# Substitutions in a minibinder against bacterial thioredoxin

The target is bacterial thioredoxin: MLKDFVQEEFDTDIKKGVVLLDFYSKTCGPCKMLAFILQDIEKTMGDQVKIIKIPFEENASLVCEYQVEGYPTLIVLKNGKEVNRKSGLQQKPVIIKMIEEA

The starting minibinder is: MSLLEKFRELLRQYGLDNEEAIDALERFLDFMEKEDGSAEDLSSEFFYNFLYMVAGIQYNEEEFSEEEKEKIREIAEKMKEIIEEYMAER

Predicted starting complex, target first:
């Protein structure tokens, strides 16, 4: 599943399973390429991961909570707990490995 | 000649034209049309990253040699030239 961040749903969304957070900027070229790659991943792994896209411009408190220092930043949560993160654009195989190792 | 046709011909010239690769190209162009443009959207790095994915699809590979990466950069520069020419005609 691939969805945009909704504050009232977020605590429930991250509680169980594997969740991939994408902290991104709306004006960033690498962020746009990552968004395209994530759509492609969702088509084949959508049952294994919930992908939540979080625009940093509108979510300063969440950016602070997760200590996000740049964009794009990918963070993998397992049952609500961070298990991995990578900053910058990542290619599809790296992202798949992040999801599978969670 | 449409942008899609120009990019298909480029991919064909470099052997990146299997069905999955062309499908990825079509999805990429549709994605670009729906996004707001920015200077970074037309950068050689942007096209390099897309072509890296296409090459992975075409050859079922996750990593490429430096020689292969340099070839991908060459194609990315040609994609940028094609878009610049296409926009100049508009």
């Amino acid at each position: 599943m691939l969805k945009d961040f909704v504050q009232e749903e977020f605590d429930t969304d991250i509680k169980k399973g594997v969740v991939l957070l994408d902290f991104y900027s709306k004006t960033c070229g690498p962020c746009k390429m990552l968004a395209f790659i994530l759509q492609d991943i969702e088509k084949t792994m959508g049952d294994q991961v919930k992908i939540i896209k979080i625009p940093f411009e509108e979510n300063a408190s969440l950016v602070c909570e997760y200590q996000v220092e740049g964009y794009p930043t990918l963070i993998v949560l397992k049952n609500g707990k961070e298990v991995n993160r990578k900053s910058g654009l990542q290619q599809k195989p790296v992202i798949i490995k992040m999801i599978e190792e969670a | 000649m449409s942008l899609l046709e120009k990019f298909r011909e480029l991919l064909r010239q470099y052997g990146l034209d299997n069905e999955e690769a062309i499908d990825a190209l079509e999805r990429f162009l549709d994605f670009m049309e729906k996004e707001d443009g920015s200077a970074e959207d037309l950068s050689s790095e942007f096209f390099y990253n897309f072509l890296y994915m296409v090459a992975g699809i075409q050859y079922n590979e996750e990593e490429f040699s430096e020689e292969e990466k340099e070839k991908i950069r060459e194609i990315a520069e040609k994609m940028k030239e094609i878009i610049e020419e296409y926009m100049a005609e508009r």

Every structure here is modelled, and every statement about binding is a prediction drawn from the computed interface, not a measurement.

## A24L and D41E

Problem: What do A24L in helix 2 and D41E in a loop do for the starting binder?

Solution: They are predicted to strengthen binding. The start has no reliable placement, whereas the mutant rests L24 against target F36 and forms a salt bridge from E41 to target K32. Both longer side chains plausibly reach their partners more easily, though their effects cannot be separated. This mutant becomes the template, the design on which further substitutions are made.

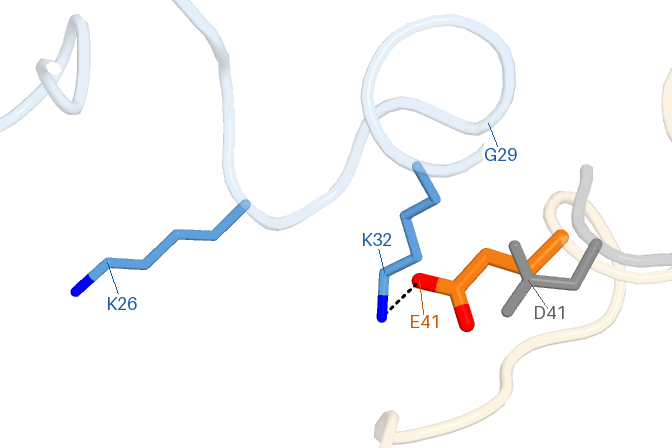
D41E near target K26, G29 and K32, with the old side chain gray, the new one orange and target residues blue. These views use one predicted model apiece and draw its polar contacts as dashes; the discussion ignores those that don't recur across predictions.

## N49T and F50M

Problem: How does the template respond to N49T and F50M in helix 3?

Solution: The modelled interface deteriorates sharply, and no dependable pose remains. In the template, N49 touches target M33 and L89 and hydrogen-bonds to target Q91, while F50 meets target M33 and F36. Threonine may be too short for that bond, and methionine lacks a flat ring. Neither is kept.

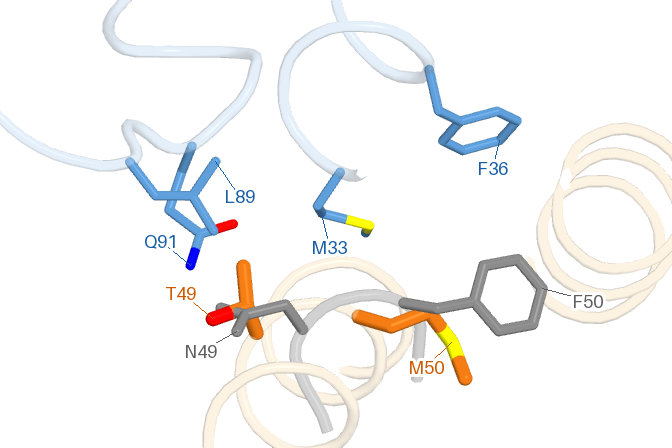
N49T and F50M with target M33, F36, L89 and Q91.

## F46D and N49L

Problem: What follows from F46D and N49L, also in helix 3?

Solution: Binding is predicted to weaken. F46 lies against target K32 and M33, but D46 only grazes target P30 and M33. L49 retains target L89, loses target M33 and cannot hydrogen-bond to target Q91. Other binder residues gain contacts with target G29 and M33 but lose them with target K32, D40 and P93. The template stays.

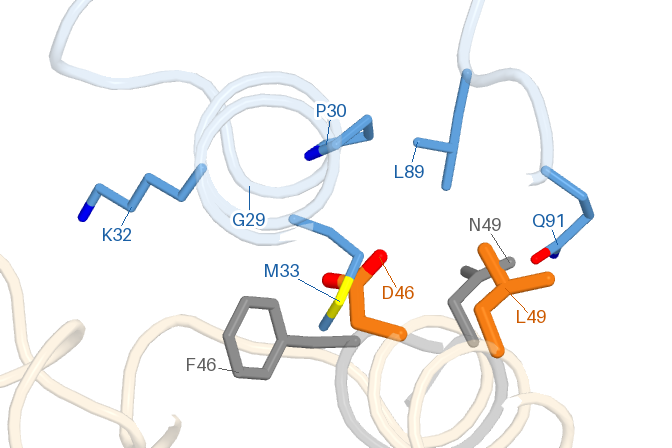
F46D and N49L with target P30, K32, M33, L89 and Q91.

## F28M and M53F

Problem: What if F28M in helix 2 accompanies M53F in helix 3?

Solution: The pair is predicted to destabilize the complex greatly, leaving its arrangement uncertain. Both original residues contact target F36, and M53 also reaches target I37 and D40. Exchanging ring and flexible chain preserves hydrophobicity, so shape probably matters here.

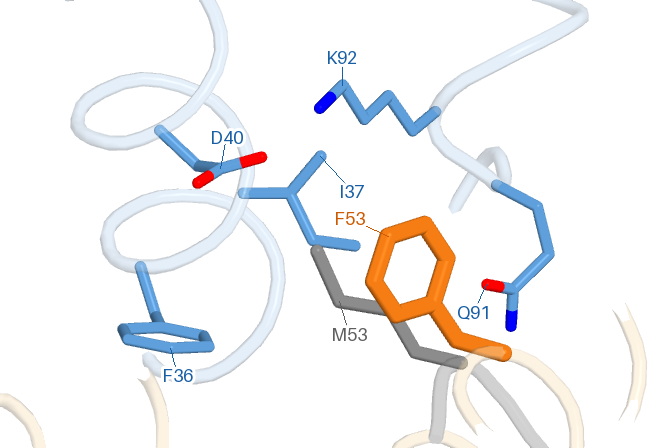
M53F laid onto the template's pose, beside target F36, I37 and D40.

## F28Y and D36W

Problem: How does F28Y fare with the loop substitution D36W?

Solution: Predicted binding weakens greatly, and the mutant cannot be placed reliably. Tyrosine adds a hydroxyl where F28 meets target F36, perhaps burying a polar group. Bulky tryptophan may also disturb the backbone hydrogen bond linking binder D36 and target K32.

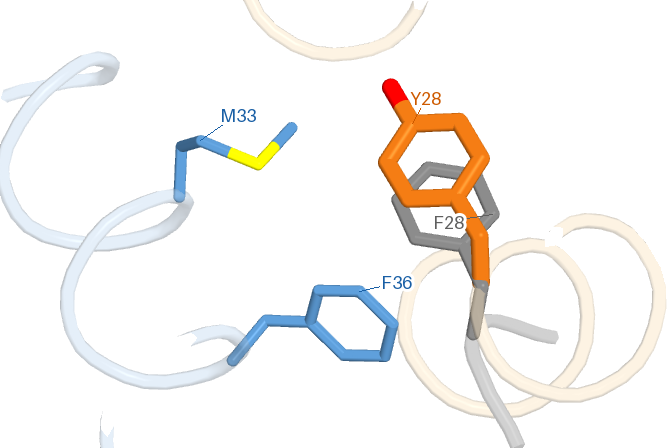
F28Y beside target M33 and F36.

## L24I and R27A

Problem: What happens when helix 2 takes L24I and R27A?

Solution: The modelled interface deteriorates severely, with no trustworthy pose. Alanine cannot reproduce R27's salt bridge to target D40 or its packing against target K43, though it removes a positive charge near that lysine. Isoleucine branches closer to the backbone than L24 and may fit target F36 less well.

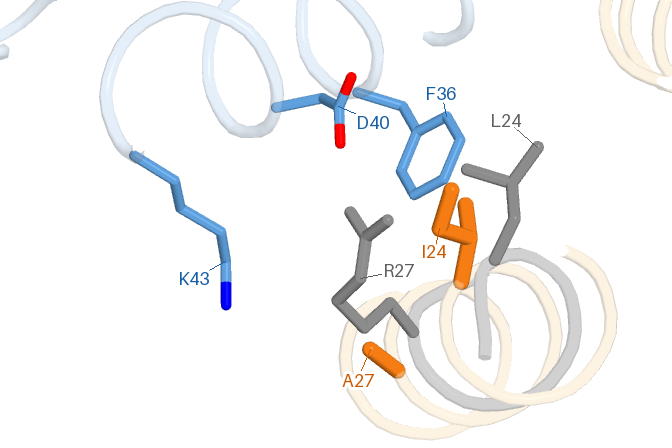
L24I and R27A laid onto the template's pose, with target F36, D40 and K43.

## F28I and E41A

Problem: What is the effect of combining F28I with E41A?

Solution: A large loss of stability is predicted, and the binder's position becomes unclear. Alanine cannot form E41's salt bridge with target K32, and isoleucine removes the ring that meets target F36. Either loss could be responsible.

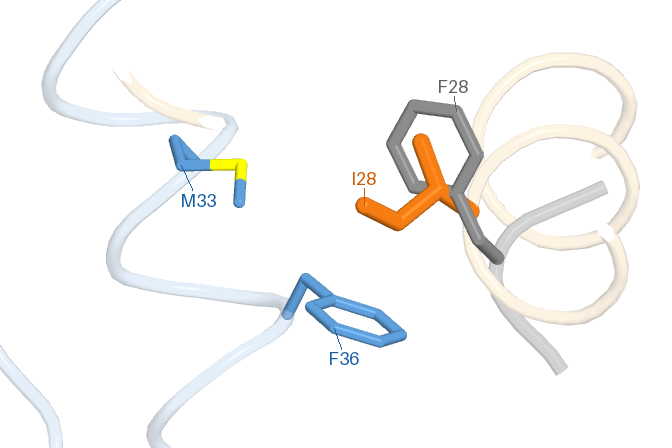
F28I beside target M33 and F36.

## F31H and E62L

Problem: How do F31H in helix 2 and E62L in a loop affect binding?

Solution: They are predicted to weaken it greatly, and no reliable pose emerges. F31 spans target K32, A35, F36 and Q39, a patch that smaller, more polar histidine may cover poorly. The replacement of E62, which touches target P93, could also contribute.

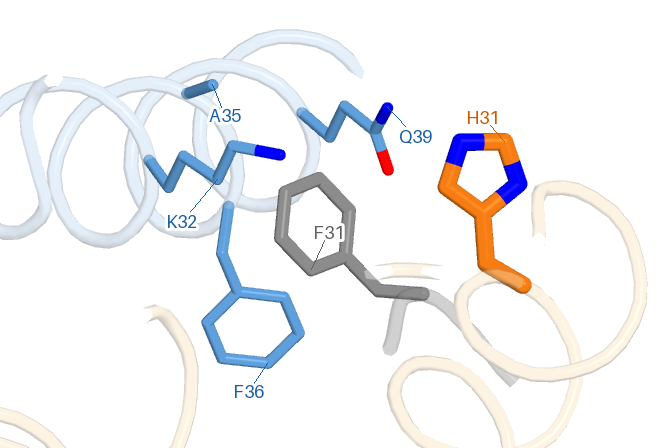
F31H laid onto the template's pose, with target K32, A35, F36 and Q39.

## R27H and E62Q

Problem: What comes of pairing R27H with E62Q?

Solution: The modelled interface deteriorates. H27 still lies against target K43 and gains a hydrogen bond to it, while Q62 preserves the contact with target P93. The salt bridge to target D40 disappears, however, suggesting that arginine's reach and charge are worth more than the new bond.

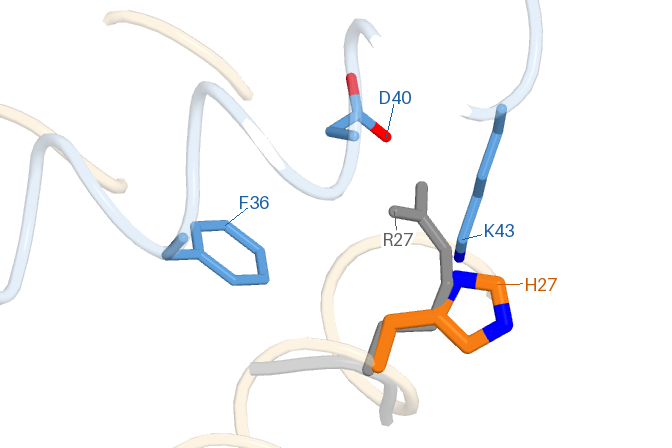
R27H with target F36, D40 and K43.

## F31I and N49S

Problem: How does the complex respond to F31I and N49S?

Solution: It is predicted to become less stable, and the binder shifts. Of F31's broad patch, I31 keeps only target F36. S49 holds target M33 but loses target L89 and the hydrogen bond to target Q91. Binder L24 gains target M33 and binder Y52 forms a backbone hydrogen bond with target Q91, but binder F50 and M53 leave target F36. The smaller side chains apparently cover too little surface.

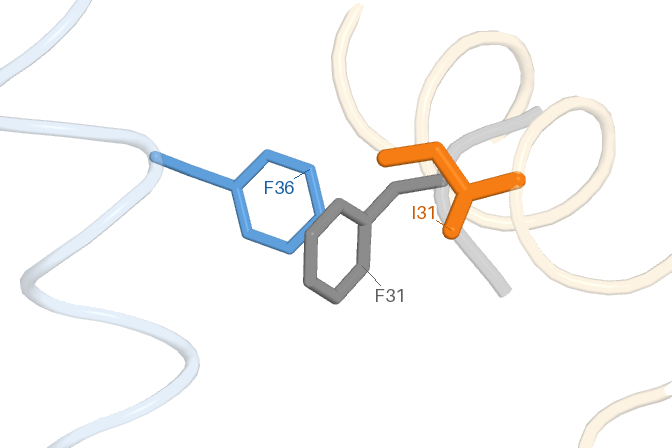
F31I beside target F36, with the old binder laid onto the new pose.

## F28M and Y59F

Problem: What does F28M do alongside Y59F in helix 3?

Solution: This mutant is predicted to weaken binding and has no dependable placement. Y59 makes no steady target contact, so losing F28's ring against target F36 is the likelier cause, although an indirect effect of Y59F remains possible.

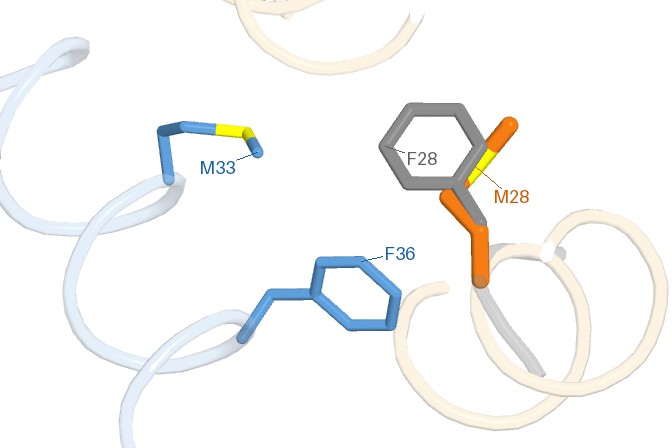
F28M beside target M33 and F36.

## F28Y and E62K

Problem: What if F28Y is paired with E62K?

Solution: The modelled interface deteriorates sharply, leaving the pose unresolved. The ring that meets target F36 again gains a hydroxyl, and the charge beside target P93 is reversed. Both tyrosine mutants fare poorly, which hints at a preference for phenylalanine without isolating it.

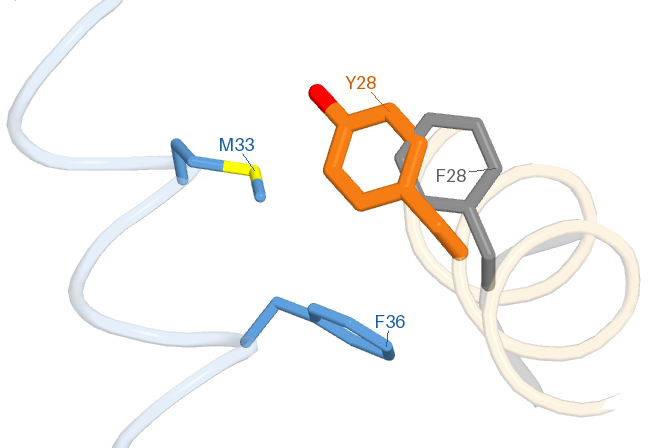
F28Y with target M33 and F36.

## F31G and E40K

Problem: What results from F31G with the loop substitution E40K?

Solution: The complex is predicted to be far less stable, with no clear binding position. Binder E40 has no steady partner on the target, so suspicion falls on F31G. Glycine removes the ring covering target K32, A35, F36 and Q39 and may loosen helix 2.

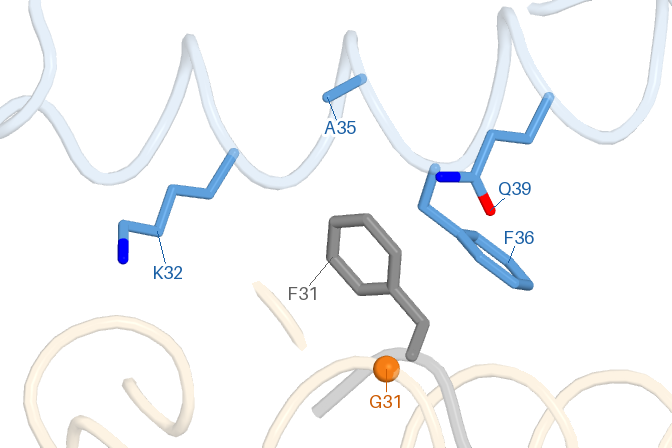
F31G laid onto the template's pose, with target K32, A35, F36 and Q39.

## R27P and D36S

Problem: How does the template take R27P and D36S?

Solution: Predicted binding is much weaker, and the pose is uncertain. Proline cannot form a salt bridge with target D40 and tends to break helices. Serine could in principle retain D36's backbone hydrogen bond to target K32, so its share is unclear.

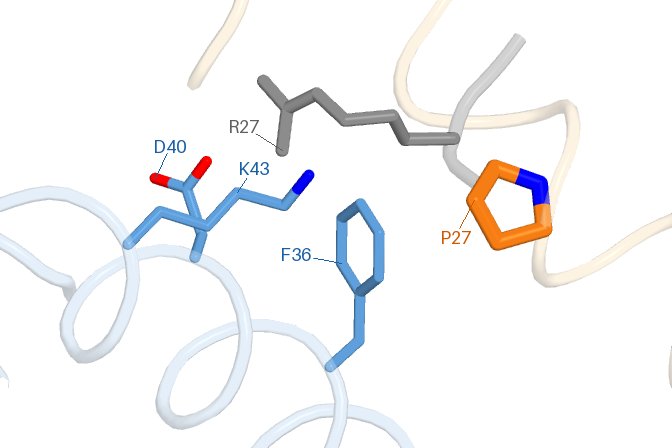
R27P laid onto the template's pose, with target F36, D40 and K43.

## R27Y and F46M

Problem: What do R27Y and F46M do together?

Solution: They are predicted to destabilize the complex severely, and the binder finds no reliable position. Tyrosine offers target D40 no positive charge, while methionine may not reproduce F46's fit against target K32 and M33.

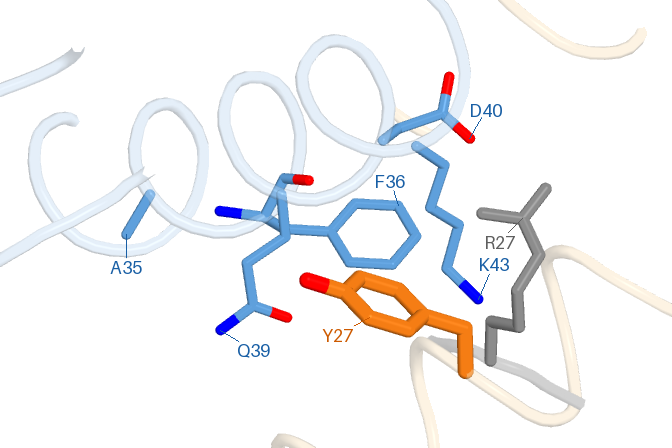
R27Y laid onto the template's pose, near target F36, Q39, D40 and K43.

## E40T and M53K

Problem: How does a mutant carrying E40T and M53K compare?

Solution: Its modelled interface deteriorates greatly, with no convincing pose. Binder E40 has no steady target contact to lose. Lysine at position 53 might pair with target D40, but placing a charge against hydrophobic target F36 and I37 probably costs more.

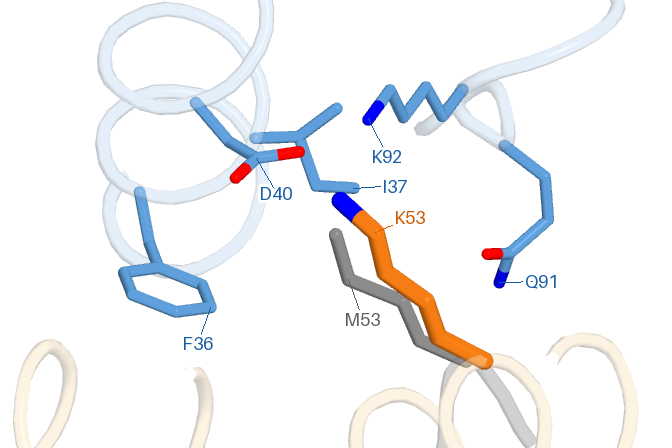
M53K laid onto the template's pose, beside target F36, I37 and D40.

## E35Q and G37F

Problem: What happens with E35Q and G37F in the loop after helix 2?

Solution: The pair is predicted to strengthen binding greatly. G37 has no steady contact, whereas F37 rests against target K32, plausibly along the lysine's hydrocarbon stem. Q35 gives up only a glancing contact with that lysine. Elsewhere, binder F28 gains target M33, and binder E41 meets target G29 and hydrogen-bonds to the backbone of target C28. The added packing may explain the gain, but neither substitution is tested alone. Both enter the template.

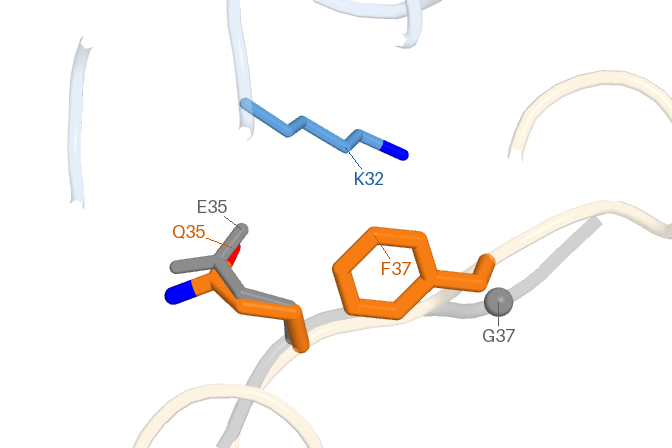
E35Q and G37F beside target K32.

## M53V and E62R

Problem: How does this template respond to M53V and E62R?

Solution: Binding is predicted to weaken sharply, and no reliable placement remains. Valine is probably too short to span target F36, I37 and D40 as M53 does, and arginine reverses the charge beside target P93. Neither is kept.

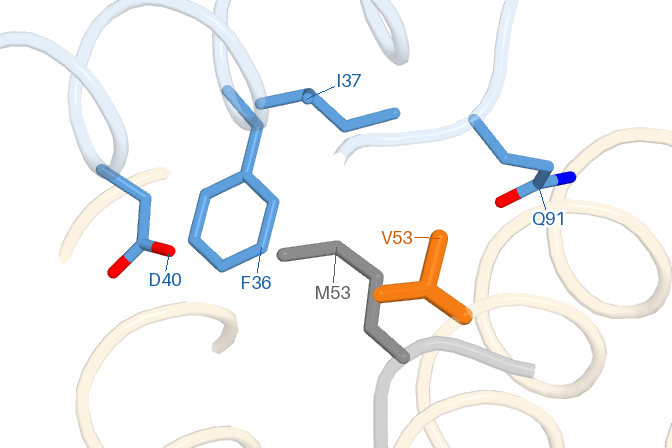
M53V with target F36, I37, D40 and Q91.

## F28M and F31E

Problem: What follows when helix 2 takes F28M and F31E?

Solution: The modelled interface deteriorates greatly, and the binder moves. M28 keeps target M33 but loses target F36, while E31 retains only target F36. Binder D36 and F37 lose target K32, and binder R27 trades packing against target K43 for target F36. Binder E20 gains a salt bridge to target K92 but approaches the like charge of target D40. The two rings probably help hold the template's orientation.

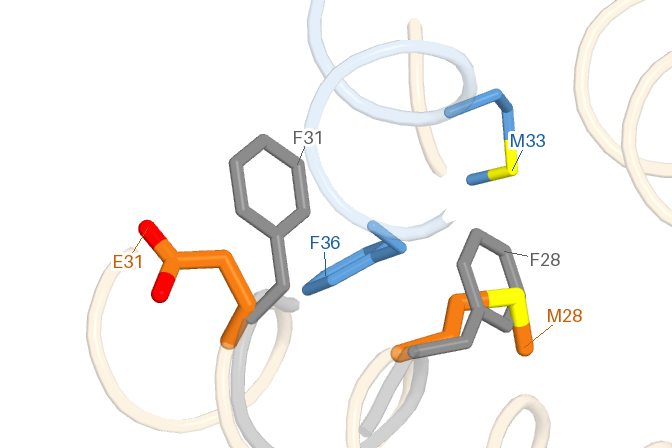
F28M and F31E beside target M33 and F36, with the old binder laid onto the new pose.

## The design with A24L, E35Q, G37F and D41E

The best design overall carries these four substitutions and is predicted to bind far more strongly than the start, with a confidently modelled interface.

Its sequence is: MSLLEKFRELLRQYGLDNEEAIDLLERFLDFMEKQDFSAEELSSEFFYNFLYMVAGIQYNEEEFSEEEKEKIREIAEKMKEIIEEYMAER

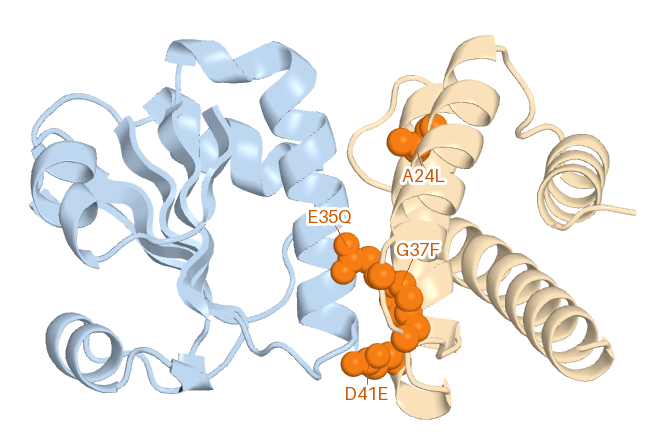
The whole final complex, with the target pale blue, the binder pale orange and side chains that differ from the start as orange spheres.

The predictions favor a hydrophobic cover over target M33 and F36, built from binder L24, the rings of F28, F31, F46 and F50, and the long, flexible M53. Around target K32, they favor an aromatic side chain at binder position 37, a glutamate at 41 and the backbone hydrogen bond at 36. Polar contacts complete the interface: binder R27 supplies reach and positive charge for target D40, and binder N49 hydrogen-bonds to target Q91. Binder Y52 and E62 touch target Q91 and P93 respectively, though their side-chain needs are less clear.

Because the substitutions come in pairs, each positional preference is an inference. Taken together, the predictions disfavor shrinking the interface phenylalanines or making them polar, replacing binder R27 or N49, and putting a short, aromatic or charged side chain in place of binder M53.